# Shaping a nanobody around a Flavobacterium DUF2007 protein

An isoleucine juts from a helix of our target, a DUF2007 domain-containing protein from Flavobacterium, and the starting nanobody surrounds it with side chains.

Target sequence: MALVKVYSGSEIEVAPVKAVLEEAGINPVVKNNVQSATLAGFGSFGQAMELYVEGYEADKAKTLITNYIK

Starting nanobody: QVQLVESGGGLVQAGGSLTLSCVASGRTLDINIMGWFRQAPGKEREFVAAIKWRNGRTNYADSVKGRFTISRDDAKNTVYLQMNSLKPEETAVYYCAAETFVNPYSLSDDVDYWGQGTQVTVSS

Structure prediction before any mutation:
Amino acid sequence: MALVKVYSGSEIEVAPVKAVLEEAGINPVVKNNVQSATLAGFGSFGQAMELYVEGYEADKAKTLITNYIK
Amino acid sequence: QVQLVESGGGLVQAGGSLTLSCVASGRTLDINIMGWFRQAPGKEREFVAAIKWRNGRTNYADSVKGRFTISRDDAKNTVYLQMNSLKPEETAVYYCAAETFVNPYSLSDDVDYWGQGTQVTVSS
Repeated sequence: MALVKVYSGSEIEVAPVKAVLEEAGINPVVKNNVQSATLAGFGSFGQAMELYVEGYEADKAKTLITNYIK
Repeated sequence: QVQLVESGGGLVQAGGSLTLSCVASGRTLDINIMGWFRQAPGKEREFVAAIKWRNGRTNYADSVKGRFTISRDDAKNTVYLQMNSLKPEETAVYYCAAETFVNPYSLSDDVDYWGQGTQVTVSS
């Protein structure tokens, strides 16, 4: 099964997007590329959380994400 | 930098209601999204609700839809979480969160800020 990246951002930005996909029946895989040592008062700097979906779900996921971001 | 201060936590009976508040201060002009996460003992932090600052669009975890409402007061840089019909399993520390840009000249950077948390305890 081929996973396709459909979104990336910080934890706070990615979490609601993941919830939008899950509401539509898409269960994305979350990949955390950076484990920040947390800079006090700056949050997670340079963090790239990524959402992946199955290739056959990618078009639907991208549409849902685009509509959410608008 | 942005500082987030939560308030409104406490002890409430199952089926009860509680409103959490989070006030943002400091360099608040760069806030893009604010929201709430929660963490029960021994569990991973989980998403509860978020509101996009510019357009007011909200999003909720499935487990709280219909019972929780996130709202904002732009003039006070404050976000609220109205929690109705509370269940004992919603006992947790609730964290306010905000996403901002660190450097306006580098628009690809996102920075997450977290409050210190407020305890919500729902008794059966």

All structures and binding effects here come from computer modelling, and none is measured. Numbering is sequential along each chain, with no antibody scheme applied.

That isoleucine is the target's Ile12, which sits between Glu11 and Glu13 and meets the binder's Ile33, Phe37, Ala97, Glu99, Asp112 and Trp114. Farther along the helix, target Ala15, Pro16 and Ala19 lie against binder Phe47. The binder's CDR2 loop reaches the target's C-terminal end, around Tyr68.

Every mutation is in the binder, and each candidate is compared with the parent sequence, meaning the best design so far.

## 1. If I33V+D110G were the only difference from the parent sequence, would binding remain the same?

No, it is predicted to decrease. In the parent sequence, Ile33 of CDR1 rests against target Ile12, while Asp110 of CDR3 sits near the like-charged target Glu13. Valine shortens a hydrophobic side chain and glycine may loosen the loop, but the candidate has no reliable pose, and neither mutation can be singled out. Both are dropped.

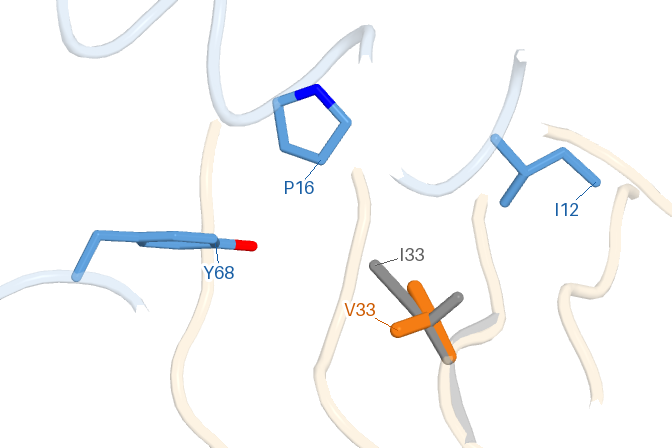
I33V is overlaid on the parent pose near target Ile12, Pro16 and Tyr68, with the old side chain gray, the new one orange and target residues blue. Dashes in these pictures mark polar contacts in a single prediction; the text counts only contacts that most of the models share.

## 2. True or false: K52R+Y113S strengthens binding to the target?

True, predicted binding improves. In CDR2, Lys52 touches target Tyr68 and hydrogen-bonds to the backbone of Ile69. Arg52 lies against both residues without that bond, and binder Asn55 gains one to the Ile69 backbone. Position 113 in CDR3 only grazes target Ile12, before and after. Broader packing by arginine could help, but the mutations share the credit, and both carry forward.

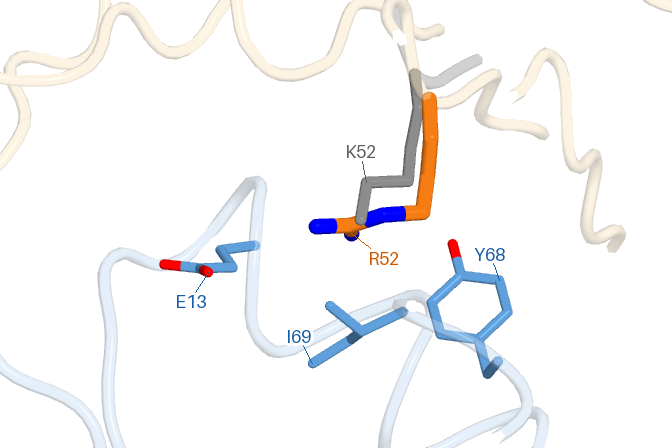
K52R is shown with target Glu13, Tyr68 and Ile69.

## 3. Is N55Q likely to strengthen binding?

Yes, the prediction improves, and Gln55 joins the parent sequence. Asn55 in CDR2 hydrogen-bonds to the backbone of target Ile69 and Lys70, whereas glutamine keeps only the Ile69 bond. The longer amide might reach it more comfortably, but the contacts don't explain the gain.

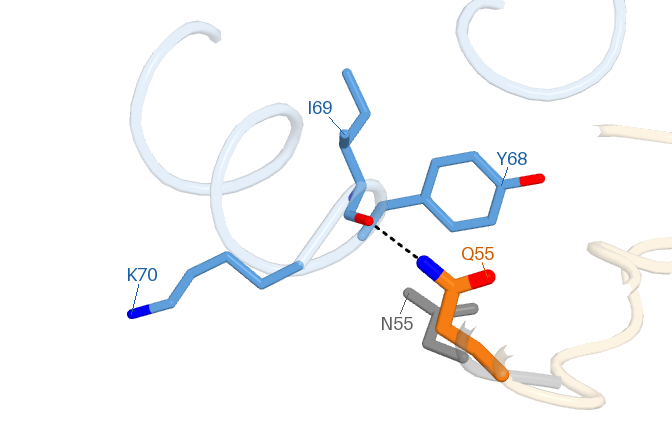
N55Q appears beside target Tyr68, Ile69 and Lys70.

## 4. True or false: relative to the parent sequence, D110T would favor binding?

True, according to the model. Asp110 holds a negative charge close to target Glu13, while neutral threonine just brushes that residue. Relief from repulsion is the likely benefit, even though binder Glu99 loses its contact with target Ile12. Thr110 is kept.

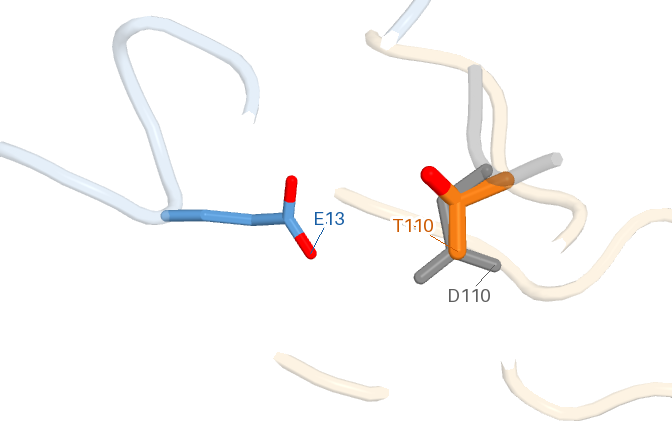
D110T is shown next to target Glu13.

## 5. Is A98V+E99A affinity-enhancing, affinity-reducing or neutral?

Strongly affinity-reducing in the prediction. Within CDR3, Ala98 hardly reaches target Ile12, and Glu99 presses against target Glu13 despite their matching charges. Removing that repulsion sounds helpful, yet the model cannot place this candidate with confidence. Added bulk at 98, a truncated side chain at 99, or both could be responsible. The parent sequence stays.

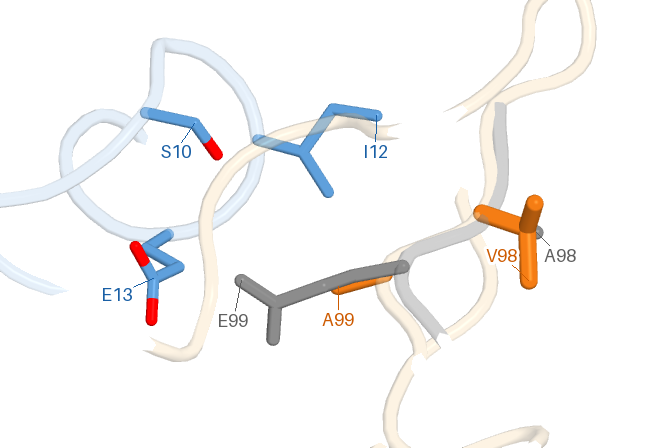
A98V+E99A is overlaid on the parent pose near target Ser10, Ile12 and Glu13.

## 6. Weaker or stronger: the binder with D112T?

Much weaker, as modelled. Asp112 in CDR3 hydrogen-bonds to target Ser10 and sits against Ile12. Threonine only skims these residues, along with Gly43 and Ser44. Binder Asn59 gains contact with target Pro16, but Ala97 and Trp114 lose Ile12, and Gln55 loses its backbone bond. Aspartate seems to steady the wider interface, and it stays.

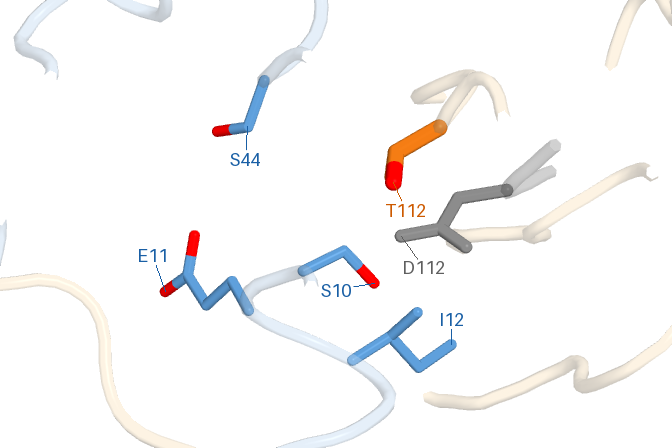
D112T is shown among target Ser10, Glu11, Ile12 and Ser44.

## 7. If E99N were the only change, would binding remain the same?

No, it is expected to increase. Asparagine removes the negative charge beside target Glu13, still touches that residue, and adds contact with Ile12 and a hydrogen bond to Ser10. Binder Thr110 now hydrogen-bonds to Glu13, and Asp112 to the Glu11 backbone. A short, neutral amide apparently lets this polar network settle. Asn99 enters the parent sequence.

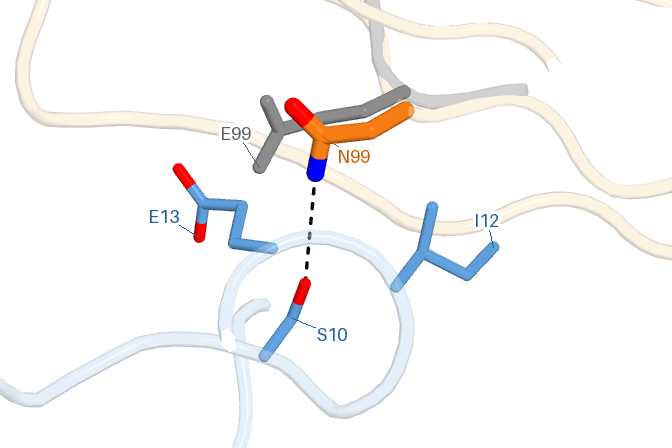
E99N appears with target Ser10, Ile12 and Glu13.

## 8. True or false: D112Y strengthens binding?

False; predicted binding gets far weaker. Asp112 now hydrogen-bonds to target Ser10 and the backbone of Glu11 and Ile12, where a helix's first turn offers NH groups well suited to a carboxylate. Tyrosine gives this up to lean on Ser10 and Ser44, with a backbone hydrogen bond to the latter. Binder Asn99 also loses Ser10 and Ile12. The ring seems a poor substitute and is discarded.

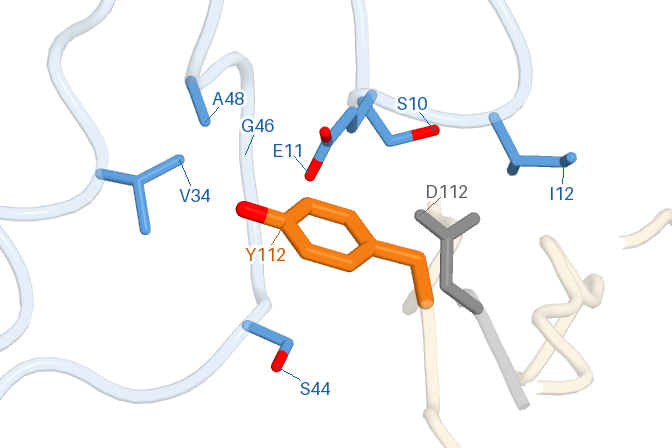
D112Y is shown with nearby target residues, including Ser10, Glu11, Ile12 and Ser44.

## 9. Is R52W+R57L likely to strengthen binding?

No, it probably weakens it greatly, with no trustworthy pose emerging from the model. Both CDR2 arginines lie against target Tyr68. In the current parent sequence, Arg52 hydrogen-bonds to the Ile69 backbone, and Arg57 to the backbone of Asn67, Tyr68 and Lys70. Hydrophobic replacements are unlikely to reproduce those bonds, though this pair cannot show which loss matters more. Neither is kept.

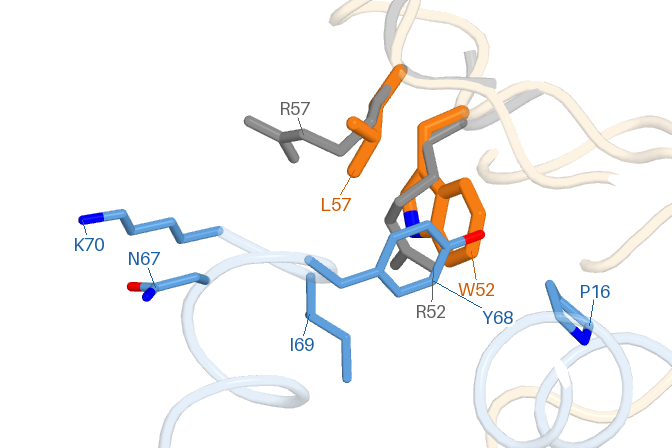
R52W+R57L is overlaid on the parent pose near target Pro16 and Asn67 through Lys70.

## 10. True or false: relative to the parent sequence, R57L+N99R would favor binding?

False; it is predicted to disfavor binding heavily, and the pose shifts. Leu57 still touches target Tyr68 but makes none of arginine's backbone bonds. Arg99 forms a salt bridge with target Glu13 while giving up Ser10 and Ile12, and binder Ile33 and Thr110 lose hold of Glu13. The new bridge apparently cannot offset these losses, and the pair is dropped.

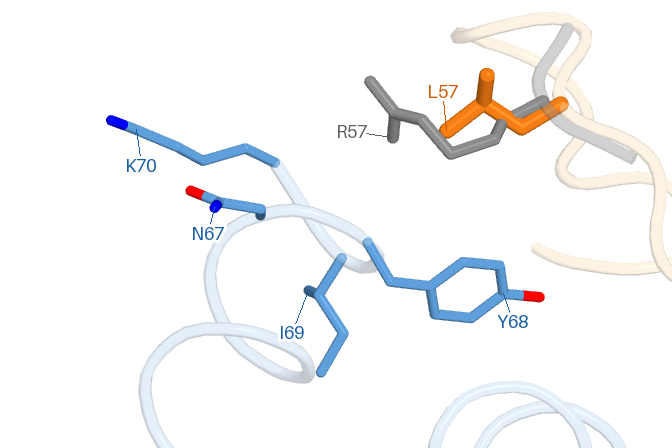
R57L is shown beside target Asn67, Tyr68, Ile69 and Lys70.

## 11. Would you classify D112V as affinity-enhancing, affinity-reducing or neutral?

Affinity-reducing, by a large computed margin. Valine still touches target Ile12, but its side chain cannot hydrogen-bond to Ser10 or the helix backbone. Binder Phe47, Gln55 and Ala97 lose contacts too. Together with threonine and tyrosine, this suggests that position 112 needs aspartate's polar bonds more than extra hydrophobic surface. Asp112 remains.

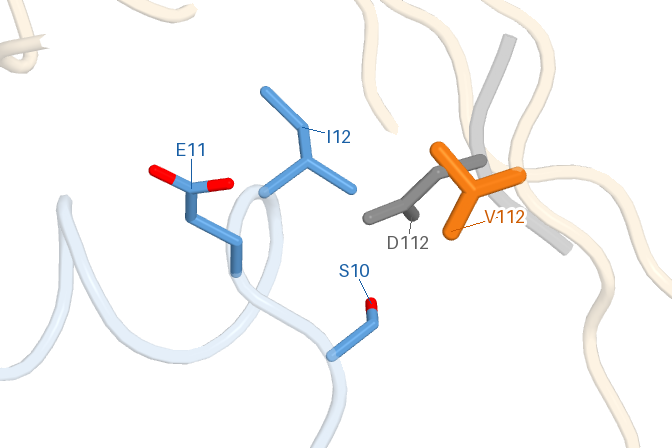
D112V appears with target Ser10, Glu11 and Ile12.

## 12. Weaker or stronger: the binder with R52Y+R57Y?

Far weaker in the prediction, and docked differently. The arginines grip the target's C-terminal end, but the tyrosines land elsewhere: Tyr52 against target Phe45 and Gln47, and Tyr57 hydrogen-bonded to Glu13. Even with their hydroxyls, these rings seem unable to hold the original arrangement together. Both arginines stay.

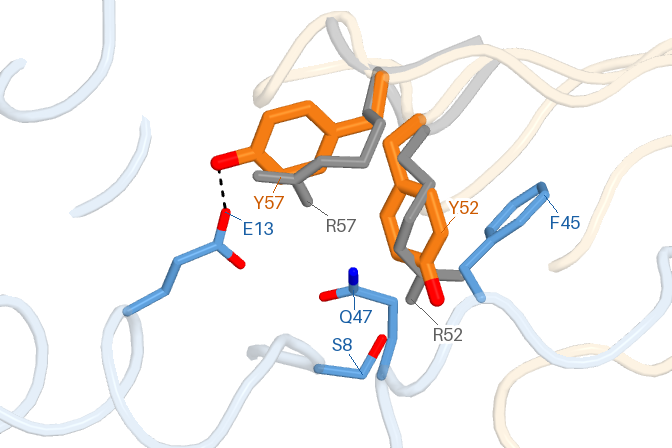
R52Y+R57Y is shown near target Ser8, Glu13, Phe45 and Gln47, with the parent binder overlaid on the new pose.

## 13. If R57L were the only difference, would binding remain the same?

No, predicted binding falls sharply, and the model finds no dependable pose. This isolates Arg57, whose positive, hydrogen-donating tip suits the exposed backbone carbonyls where the target's last helix ends. Leucine has nothing to offer them. The mutation could by itself account for the poor showing of candidates 9 and 10, and it is discarded.

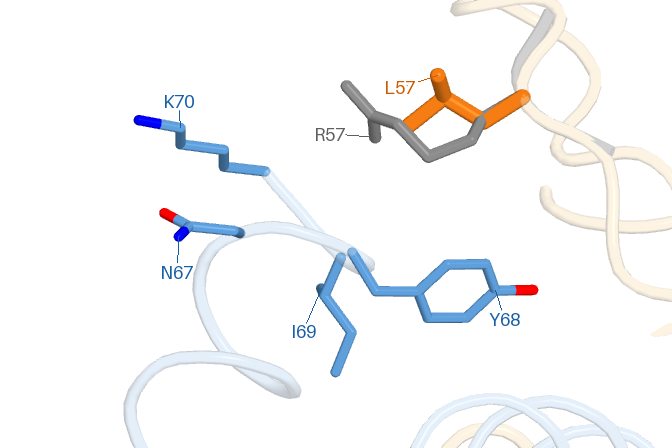
R57L is overlaid on the parent pose beside target Asn67 through Lys70.

## 14. True or false: R52K strengthens binding?

False; modelled binding is essentially unchanged. Lysine retains target Tyr68 but loses the packing and backbone bond at Ile69, while binder Gln55 lets go of Ile69 and Lys70. Those contacts appear dispensable here, which cautions against crediting arginine alone for candidate 2. With nothing gained, the parent sequence keeps Arg52.

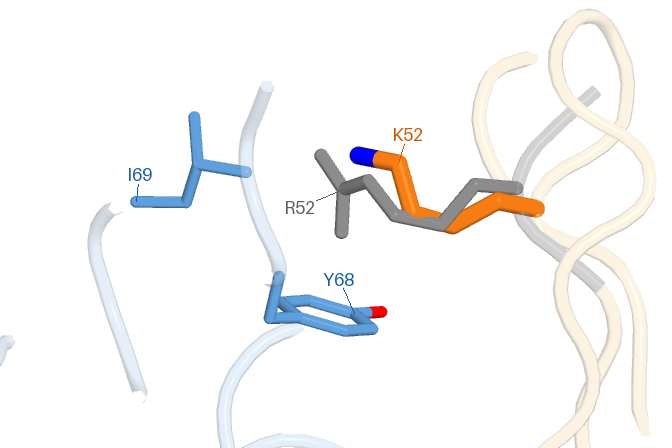
R52K is shown with target Tyr68 and Ile69.

## 15. Is N99A likely to strengthen binding?

No, the model expects much weaker binding, in a different pose. Asn99 bonds to target Ser10 and touches Ile12 and Glu13, whereas Ala99 ends up against target Phe42. Being uncharged is evidently not enough: the amide's reach and hydrogen bonding probably help position the binder. Asn99 is retained.

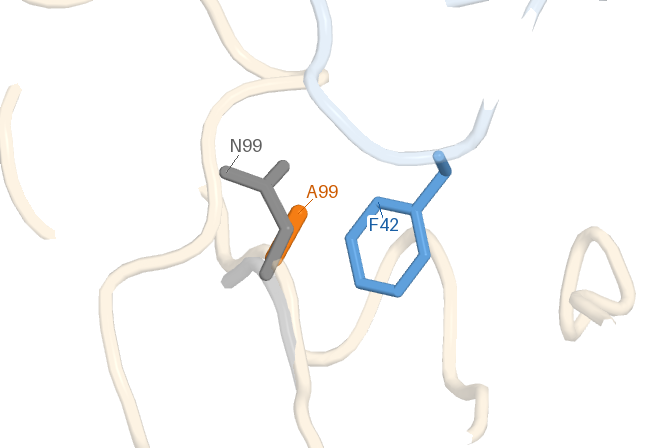
N99A appears beside target Phe42, with the parent binder overlaid on the new pose.

## 16. True or false: relative to the parent sequence, N99R would favor binding?

False; it would disfavor predicted binding, though less severely than when paired with R57L. Arginine again bridges to target Glu13 at the expense of Ser10 and Ile12, and binder Ile33 and Thr110 again lose Glu13. The long side chain seems to disrupt more than its charge repays, so it is dropped.

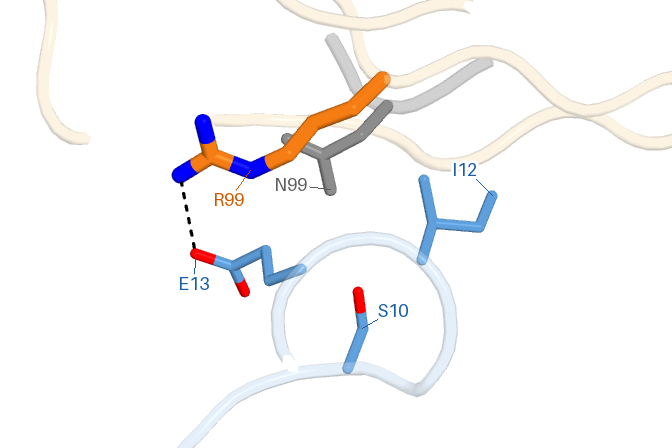
N99R is shown with target Ser10, Ile12 and Glu13.

## 17. Does S113R count as affinity-enhancing, affinity-reducing or neutral?

Neutral, as computed. Serine and arginine alike make only glancing contact with target Ile12. This CDR3 position seems peripheral enough to accept a large, charged side chain without benefiting from it. Ser113 stays.

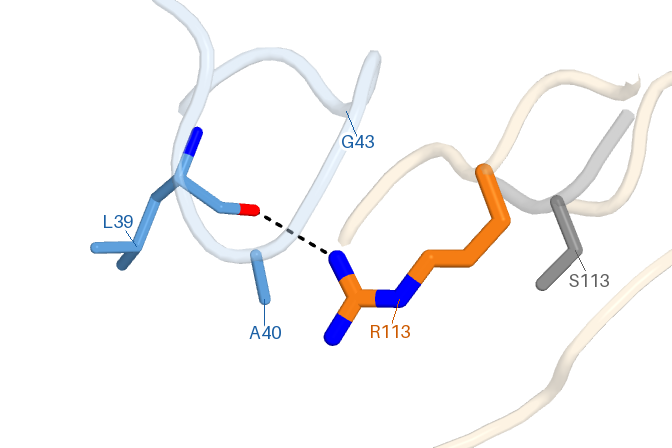
S113R appears near target Leu39, Ala40 and Gly43.

## 18. Weaker or stronger: the binder with I33L?

Neither, in the prediction. Leucine rests against target Ile12 and Glu13 just as isoleucine does. The two are equal in size and similarly hydrophobic, so the exact branching appears to matter little here. The parent sequence keeps Ile33.

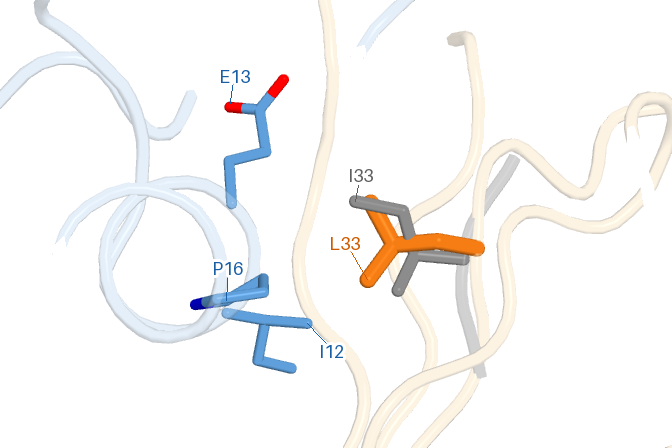
I33L is shown with target Ile12, Glu13 and Pro16.

## 19. If N59A were the only change, would binding remain the same?

No, it is predicted to increase. Asn59 in CDR2 touches target Tyr68, while alanine reaches both Tyr68 and Pro16. A small nonpolar side chain plausibly fits better between these rings. In the binder's framework, Lys65 gains packing against target Glu23, though Asp62 comes close to the like-charged Glu22. Ala59 is carried forward.

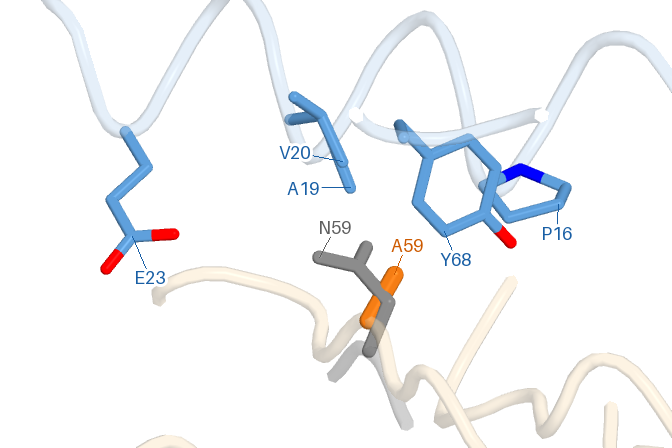
N59A appears among target Pro16, Ala19, Val20, Glu23 and Tyr68.

## What this target wants from a binder

The best design combines K52R+N55Q+N59A+E99N+D110T+Y113S. Its predicted binding is far better than the starting nanobody's, and its interface is modelled with confidence.

Final sequence: QVQLVESGGGLVQAGGSLTLSCVASGRTLDINIMGWFRQAPGKEREFVAAIRWRQGRTAYADSVKGRFTISRDDAKNTVYLQMNSLKPEETAVYYCAANTFVNPYSLSDTVDSWGQGTQVTVSS

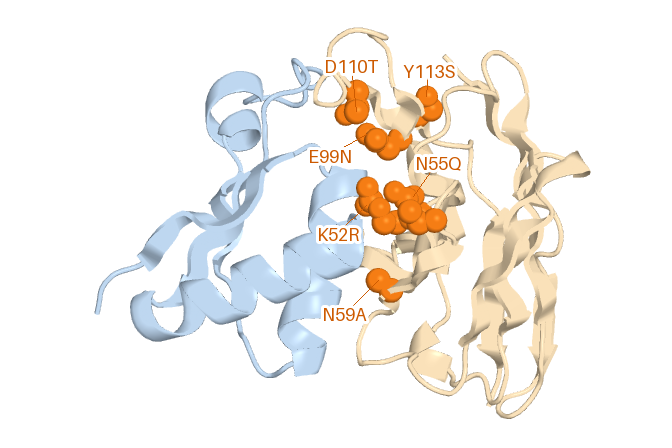
The final complex shows the target in pale blue and the binder in pale orange, with side chains that differ from the start as orange spheres.

The predictions favor two polar anchors on the binder. Asp112 bonds to target Ser10 and the backbone of Glu11 and Ile12, while Arg57 holds the backbone of Asn67, Tyr68 and Lys70. Near target Glu13, they favor compact, neutral hydrogen-bonding residues: asparagine at 99 and threonine at 110.

Between the anchors, the modelled interface is largely nonpolar. Binder Ile33, Phe37, Ala97 and Trp114 surround target Ile12, with leucine equally acceptable at 33. Binder Phe47, Ala50 and a small Ala59 cover target Pro16. Salt bridges from binder Arg45 to target Glu11 and from Lys65 to Glu23 flank this surface, although neither was tested by mutation. Glutamine is favored over asparagine at 55, position 52 accepts arginine or lysine, and 113 accepts serine or arginine.

The predictions argue against acidic residues beside target Glu13, alanine or arginine at 99, and hydrophobic or aromatic replacements for the CDR2 arginine pair. Above all, they discourage giving up the hydrogen bonds of Arg57 or Asp112, since every candidate that replaces either residue is predicted to bind far worse.